# Designing a minibinder against a DUF2493 domain-containing protein

This site on a bacterial DUF2493 domain-containing protein posed a mixed chemical problem. A β-strand offered backbone groups for hydrogen bonding, the surface around it carried aromatic and aliphatic side chains, and a neighboring helix added acidic ones. A binder had to cover greasy surface without stranding polar groups away from water.

Target sequence: MKVIIAGSRTIADYNIVKNAIKQSGWLDEITIIVSGGARGVDQLALKFAEDYNITTTVFHPDWKKYRKGAGYKRNVEMANYGDRLIAIQRNFSKGTDHMIETMLKMNKKVFLNQFVWF

Starting binder, 74 residues: MYYLELFEEIKELILEKKPDAEIISNKEDSDGYKEVTLVHNGNHFIIGASKKYAFLQGQPDEVLEIMREVLKNQ

Predicted starting complex, target first:
Amino acid sequence: MKVIIAGSRTIADYNIVKNAIKQSGWLDEITIIVSGGARGVDQLALKFAEDYNITTTVFHPDWKKYRKGAGYKRNVEMANYGDRLIAIQRNFSKGTDHMIETMLKMNKKVFLNQFVWF
Amino acid sequence: MYYLELFEEIKELILEKKPDAEIISNKEDSDGYKEVTLVHNGNHFIIGASKKYAFLQGQPDEVLEIMREVLKNQ
């Protein structure tokens, strides 16, 4: 199962990401971790994959081709490739909202852990 | 204190919207961290809070609806 792990760039606590992956109930079924390569949750997901010896696929935004919305185009590419999403969101971050909505429009399962702090 | 108040408001709103939800776990540690798990129609909600943050975990449409409503009332 190819699982996208996406979330807010302001989340720096590895335990938050690690706990969300474990609590999803999908950990034993993950064969590929899919990441957008951004700071925060995206990088912590790559750290998790390394620590747990899980293969990764990384989708970097093409800022050169798509200036505005390159991140959103990347999210659509990930949603087409991946089977499910683990979303770890702080304060309704817009990129994470878009990733969630994109997966739901494709009828793909999403696990959301929504954090609030200021 | 503020995030622990949000914790209670999240819990109250879930129970208001889903009066047949059941609390199946309730944890509190010595540092003031609180966590509760509720189940409704086989779906779990996990609410947590400390002095530094609050969170809600569950199905995405429900999480987003509940958290937006709680924060709108702040």

All structures and binding changes described here were computed predictions, with nothing measured experimentally.

In the starting model, the binder's strand 4 paired with the target's strand, with A54, L56 and G58 making backbone hydrogen bonds to target V116, Q114 and L112, respectively. The binder's helix 2 lay over target F92 and L112, while Y3 in helix 1 met the target's C-terminus. Below, target residues are marked as such, and all others belong to the binder.

## Trial 1: K52D and V63A

Applied to the starting design, K52D with V63A was predicted to be roughly binding-neutral. Loop residue 52 only grazed target W117, whichever charge it carried. In helix 2, V63 had rested against target L112 and Q114, and the shorter alanine lost that contact. The contact seemed dispensable, unless the swaps offset each other. The starting design remained the running best.

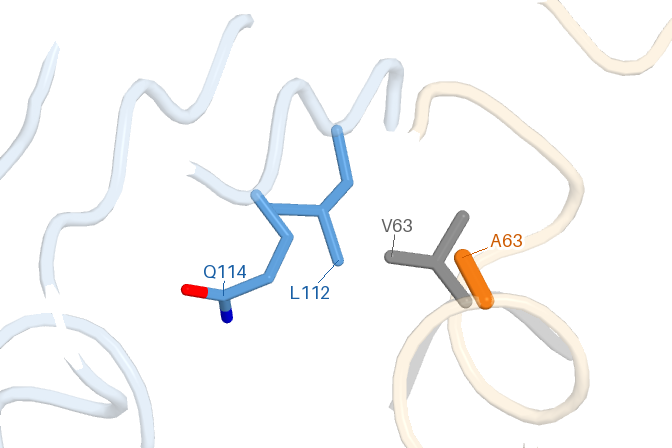
V63A, with the old side chain in gray, the new one in orange, and target L112 and Q114 in blue. The close-ups each come from a single predicted structure, whose polar contacts are dashed; the text goes by what most predictions agree on, which may be fewer bonds.

## Trial 2: L64F and M67R

Once L64F and M67R were in the sequence, predicted affinity was lower, and both were dropped. In helix 2, residue 64 traded target F92 and L112 for target I100. R67 still touched target F92, hydrogen-bonded to target Q89 and Q114, and formed a salt bridge with target D97. However, residues 67 and 71 both lost target V116, and R68 left target F92. The polar gains may not have repaid the lost hydrophobic cover.

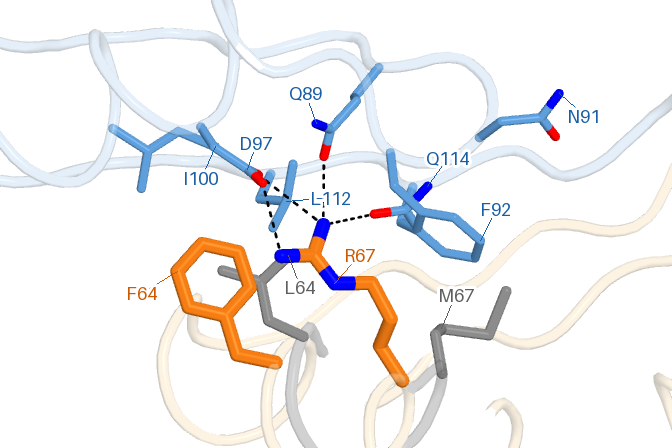
M67R and L64F among target residues including Q89, F92, D97, I100, L112 and Q114.

## Trial 3: Y3L

The modelled grip of the Y3L variant loosened, so tyrosine stayed. Y3 had lain against target W117 and F118 and hydrogen-bonded to the latter's backbone. Leucine, with neither ring nor hydroxyl, only brushed target V116 and F118. A new contact between Y53 and target I16 apparently did not compensate.

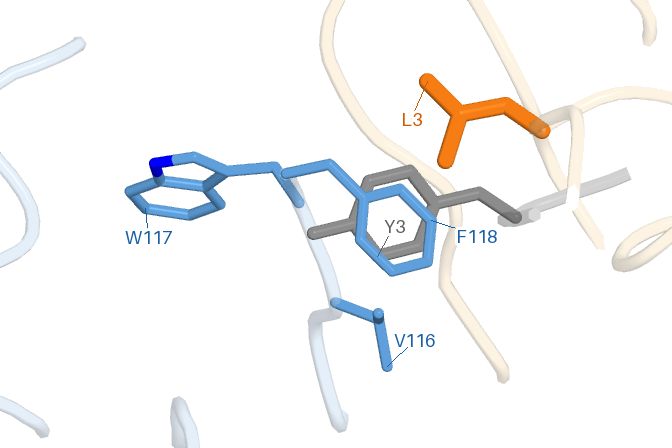
Y3L beside target V116, W117 and F118.

## Trial 4: L6D and R68E

Judged against the running best, the L6D and R68E variant's predicted hold was far looser, and it was discarded. L6 in helix 1 had skimmed target V116, while R68 in helix 2 had touched target F92 and formed a salt bridge with target D97. The variant could not be placed reliably, so its contacts were unknown. Repulsion between E68 and target D97 was one plausible cause, and a charge at the hydrophobic position 6 was another.

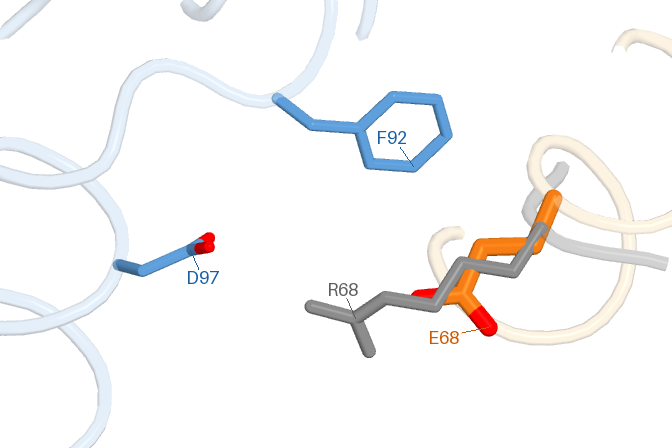
R68E with target F92 and D97.

## Trial 5: F55M and L56D

Together, F55M and L56D disfavored binding in the prediction and were not kept. In strand 4, F55 had leaned on target F115, and L56 had paired with the backbone of target Q114. Neither replacement held a consistent contact, and the binder sat differently on the target. Aspartate is a poor strand former and may have upset the pairing, though the swaps were not separated here.

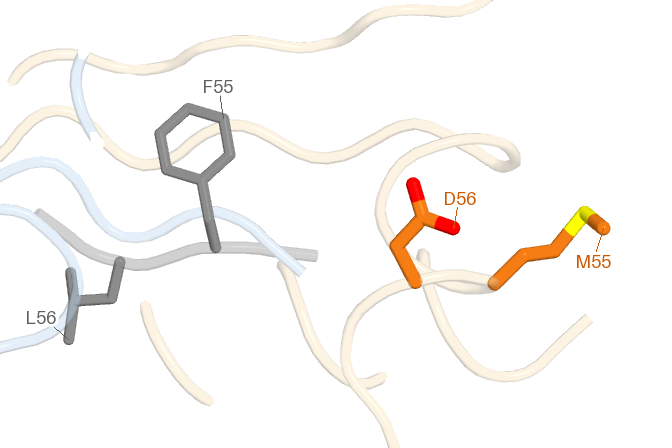
F55M and L56D, with the old binder laid onto the new pose and no target residue near enough to draw.

## Trial 6: L64R

With L64R in the sequence, computed affinity was higher. Leucine had contacted target F92 and L112. Arginine still reached target L112 and added salt bridges to target D97 and E101, although M67 lost touch with target F92. Arginine probably suited this boundary because its aliphatic stem could lie on hydrophobic surface while its charged tip met the acidic helix. This variant became the running best.

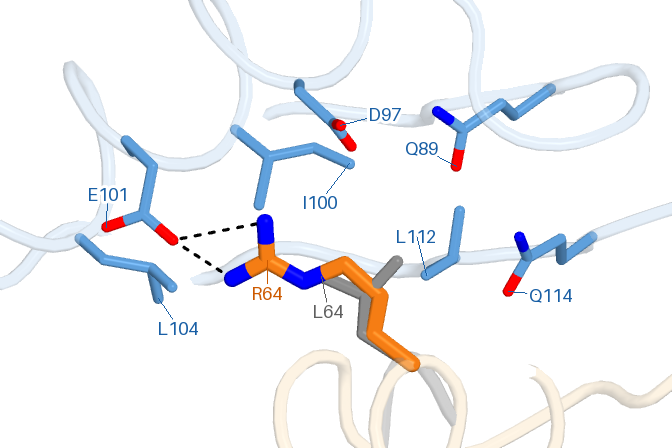
L64R among target residues including D97, I100, E101 and L112.

## Trial 7: Y3H

The Y3H variant's predicted grip loosened sharply, and the swap was rejected. Histidine stayed against target W117 but lost the hydrogen bond to the backbone of target F118. Elsewhere, Q57 gained one to target Q23. A ring alone seemed insufficient, perhaps because histidine could not match the reach of tyrosine's hydroxyl.

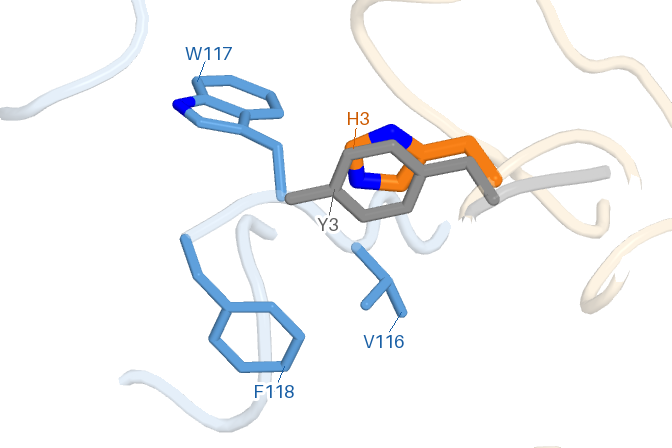
Y3H next to target V116, W117 and F118.

## Trial 8: D61E and V63R

Compared with the running best, the D61E and V63R variant had a much looser computed hold and was set aside. D61 in helix 2 had sat near the like charge of target E101, and V63 had nestled against target L112 and Q114. No trustworthy arrangement emerged for the variant. Glutamate preserved the negative charge, and arginine may have been too bulky for valine's place, but neither could be blamed alone.

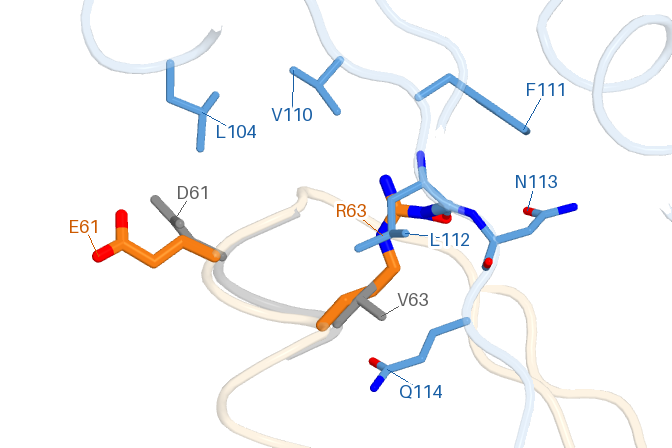
V63R and D61E with target L104 and the target strand from V110 to Q114.

## Trial 9: Y3L

Applied to the running best, which now carried R64, Y3L was predicted to disfavor binding strongly and was again dropped. Leucine touched target F118 but gave up the hydrogen bond to its backbone and the contact with target W117. Elsewhere, L6 replaced M67 against target V116, and the salt bridge to target D97 passed from R64 to R68. A loss in both backgrounds suggested a real preference for tyrosine in the predictions.

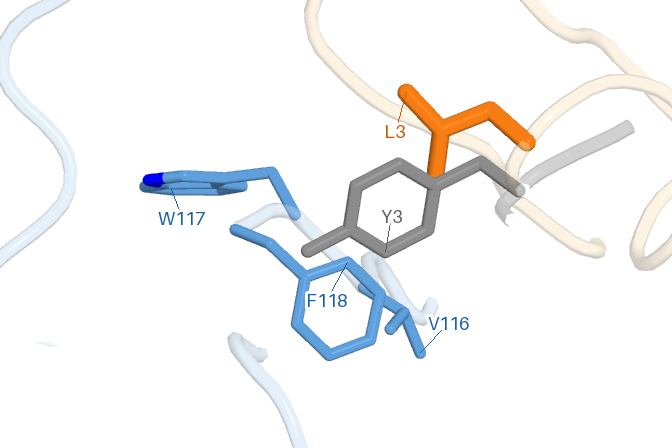
Y3L alongside target V116, W117 and F118.

## Trial 10: Y2G

With Y2G, the modelled grip loosened, so Y2 was retained. This loop tyrosine had only glanced off target F118, and glycine made no lasting contact, while L6 gained one with target V116. These small changes did not explain the loss.

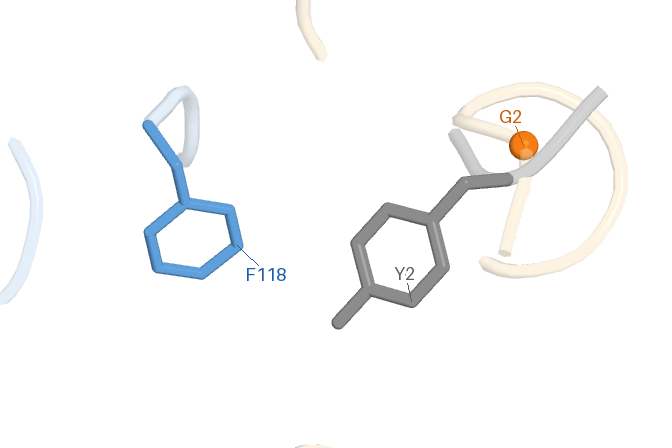
Y2G near target F118.

## Trial 11: L56Q

Against the running best, the L56Q variant's expected hold was far looser, and leucine stayed. The backbone hydrogen bond to target Q114 vanished, Q56 found no steady partner, and the binder shifted to another pose. Glutamine has the same backbone groups as leucine, so the side chain presumably mattered indirectly. Aspartate here had also accompanied a changed pose, suggesting that a hydrophobic residue helped hold strand 4 in position.

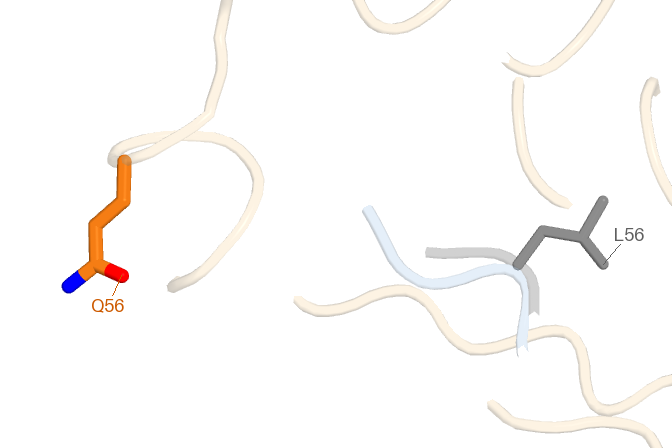
L56Q, with the old binder superimposed on the new pose and no target residue within drawing range.

## Trial 12: G58R and R64S

The combination of G58R and R64S strongly disfavored predicted binding and was rejected. R58 in strand 4 kept the backbone bond to target L112, added side-chain contact with it, and hydrogen-bonded to target Q114. S64 lost the salt bridges to target D97 and E101 and the contact with target L112, scarcely reaching target Q114.

Nearby, R68 picked up target D97 and M67 regained target F92, but P60 left target L112 and V63 left target Q114. Losing R64 probably hurt, and the bulk of R58 may also have displaced helix 2.

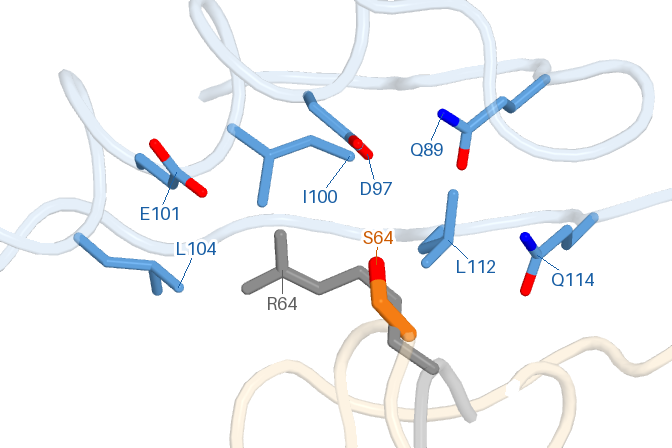
R64S among target residues including D97, E101, L112 and Q114.

## Trial 13: K52F and F55Q

Once K52F and F55Q were in place, predicted affinity was higher, and both joined the running best. F52, like the lysine, made only marginal contact with target W117. Q55 stayed against target F115 and added a hydrogen bond to target N113. E35 and Q57 also gained hydrogen bonds to target Q23, and M67 returned to target F92, while V63 lost target Q114. Glutamine plausibly suited a strand face bearing both an amide and a ring, but neither swap was tested alone.

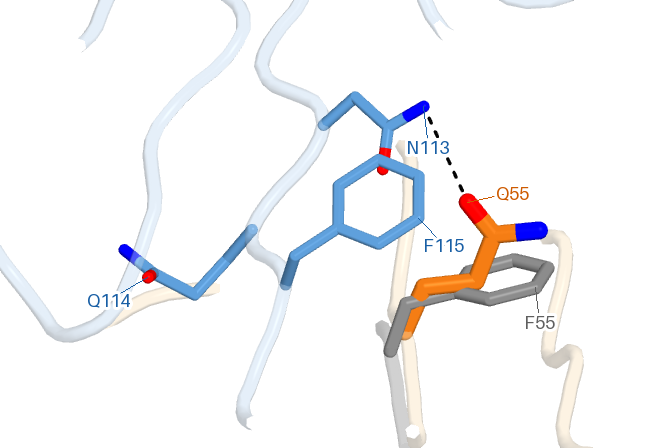
F55Q with target N113, Q114 and F115.

## Trial 14: I46M and V63R

The computed grip of the I46M and V63R variant loosened greatly, and neither swap was kept. I46 in strand 3 had touched target Q23, and V63 had touched target L112. The new complex was too uncertain to read contacts from. The same had happened with V63R in trial 8, making it the likelier culprit, although it always came with another swap.

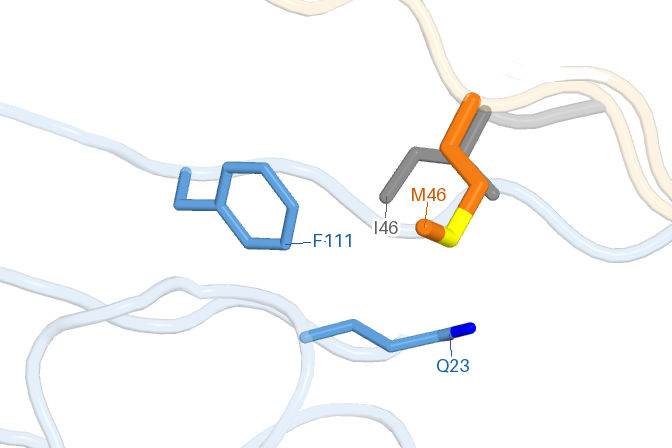
I46M with target Q23 and F111, the variant laid onto the earlier design's pose.

## Trial 15: Y53K

Judged against the running best, Y53K gave a far looser predicted hold and was discarded. Y53 in strand 4 had lain against target F115 and W117. Lysine reached both, plus target I16, and V63 regained target Q114, so the contacts alone did not explain the drop. Possibly a flexible, charged chain was a poor substitute for a flat ring on this hydrophobic patch.

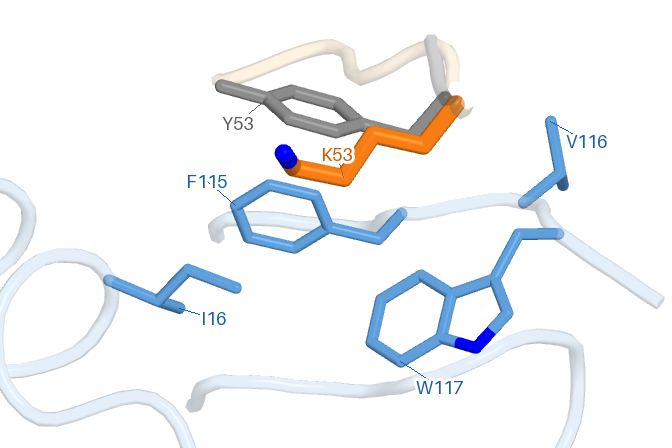
Y53K amid target I16, F115, V116 and W117.

## Trial 16: Y3P

Applied to the running best, Y3P heavily disfavored modelled binding and was not adopted. Tyrosine had contacted target V116 and W117 and hydrogen-bonded to the backbone of target F118, whereas proline simply rested on that last residue. L6 gained contact with target F118, F52 formed a backbone bond to it, and Q57 switched its hydrogen bond from target Q23 to target N19. Like leucine and histidine, proline lacked the hydroxyl, which again offered a likely explanation.

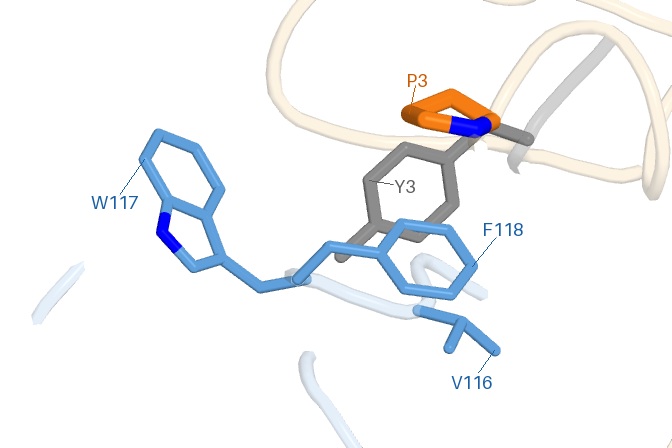
Y3P beside target V116, W117 and F118.

## Trial 17: A54L

With A54L in the sequence, expected affinity was higher, and the variant became the running best. Residue 54 kept its backbone bond to target V116 and gained no direct contact. Instead, H44 in strand 3 met target F111 and hydrogen-bonded to the backbone of target Q23. D61 no longer sat close to target E101, though R68 lost target F92 and D97. The larger side chain may have adjusted how the binder's sheet and helix sat on the target.

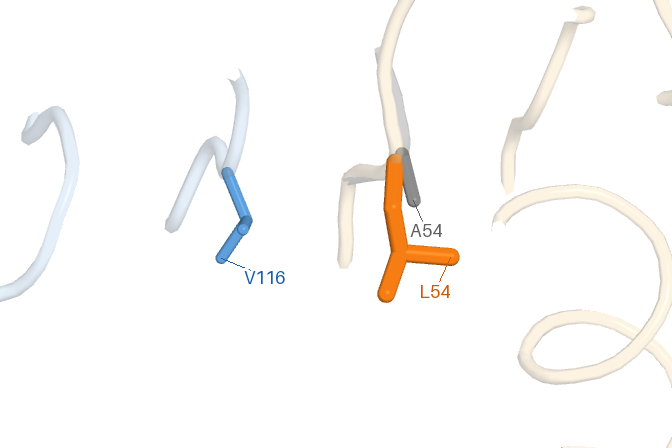
A54L with target V116.

## Trial 18: L54I

The L54I variant's predicted grip loosened, so leucine remained. Isoleucine preserved the backbone bond and added side-chain contact with target V116, while V63 and R64 gained contact with target Q114 and L112, respectively. However, Y3 lost target V116, H44 lost target Q23 and F111, and D61 again approached target E101. Branching closer to the backbone may have undone the seating that leucine allowed.

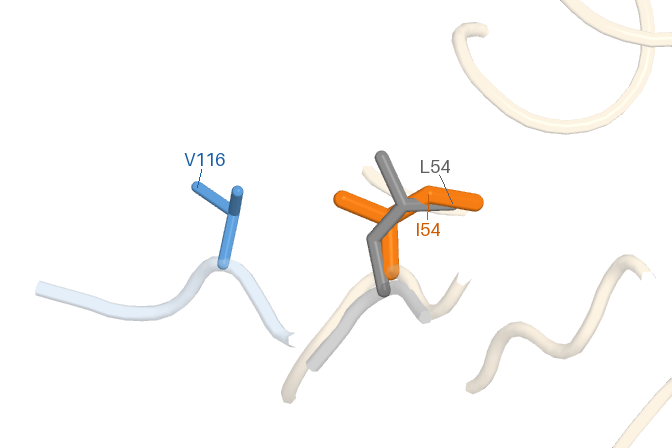
L54I next to target V116.

## Trial 19: R64A

Relative to the running best, the R64A variant's modelled hold was looser, and arginine was kept. Alanine lost the salt bridges to target D97 and E101 and made no persistent contact. H44 also came away from target Q23 and F111, while R68 regained target F92. This single swap supported the inference that reach and positive charge mattered at position 64.

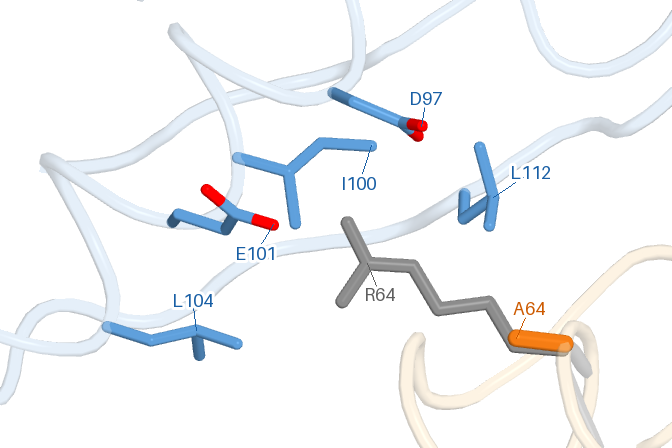
R64A with target D97, I100, E101, L104 and L112.

## The final design and what this target wanted

The overall best was the design from trial 17, carrying K52F, A54L, F55Q and L64R. Its predicted binding was far better than the starting design's, and its interface was modelled with confidence.

Final sequence: MYYLELFEEIKELILEKKPDAEIISNKEDSDGYKEVTLVHNGNHFIIGASKFYLQLQGQPDEVREIMREVLKNQ

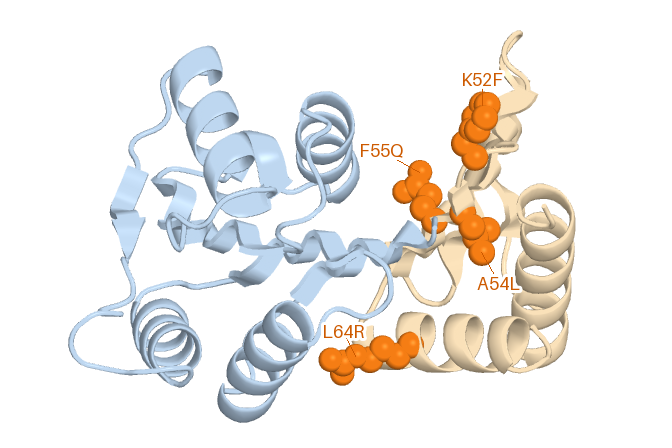
The whole final complex, with the target in pale blue, the binder in pale orange, and side chains that differ from the start as orange spheres.

The predictions favored a binder built around strand pairing, with positions 54, 56 and 58 bonded to the backbone of target V116, Q114 and L112. Side chains mattered even there: leucine did better than alanine or isoleucine at 54, and much better than glutamine at 56. Between those positions, the favored design placed an aromatic Y53 against target F115 and W117, Q55 against target F115, and Q57 within hydrogen-bonding reach of target Q23 and N113. E35, H44 and I46 extended the interface around target Q23.

On helix 2, the predictions favored a long, positive side chain at 64, facing target D97 and E101. Around it, nonpolar P60 and V63 covered target L112, and M67 and L71 covered target F92. At position 3, tyrosine beat every alternative tried, although its only steady contact in the final model was with target V116, leaving the importance of its hydrogen bond uncertain.

By these predictions, the things to avoid were replacing the tyrosines at 2, 3 or 53, making 56 polar, and shortening 64. Arginine at 63 or 67 and acids at 6 or 68 also looked unfavorable, though that evidence came only from paired swaps.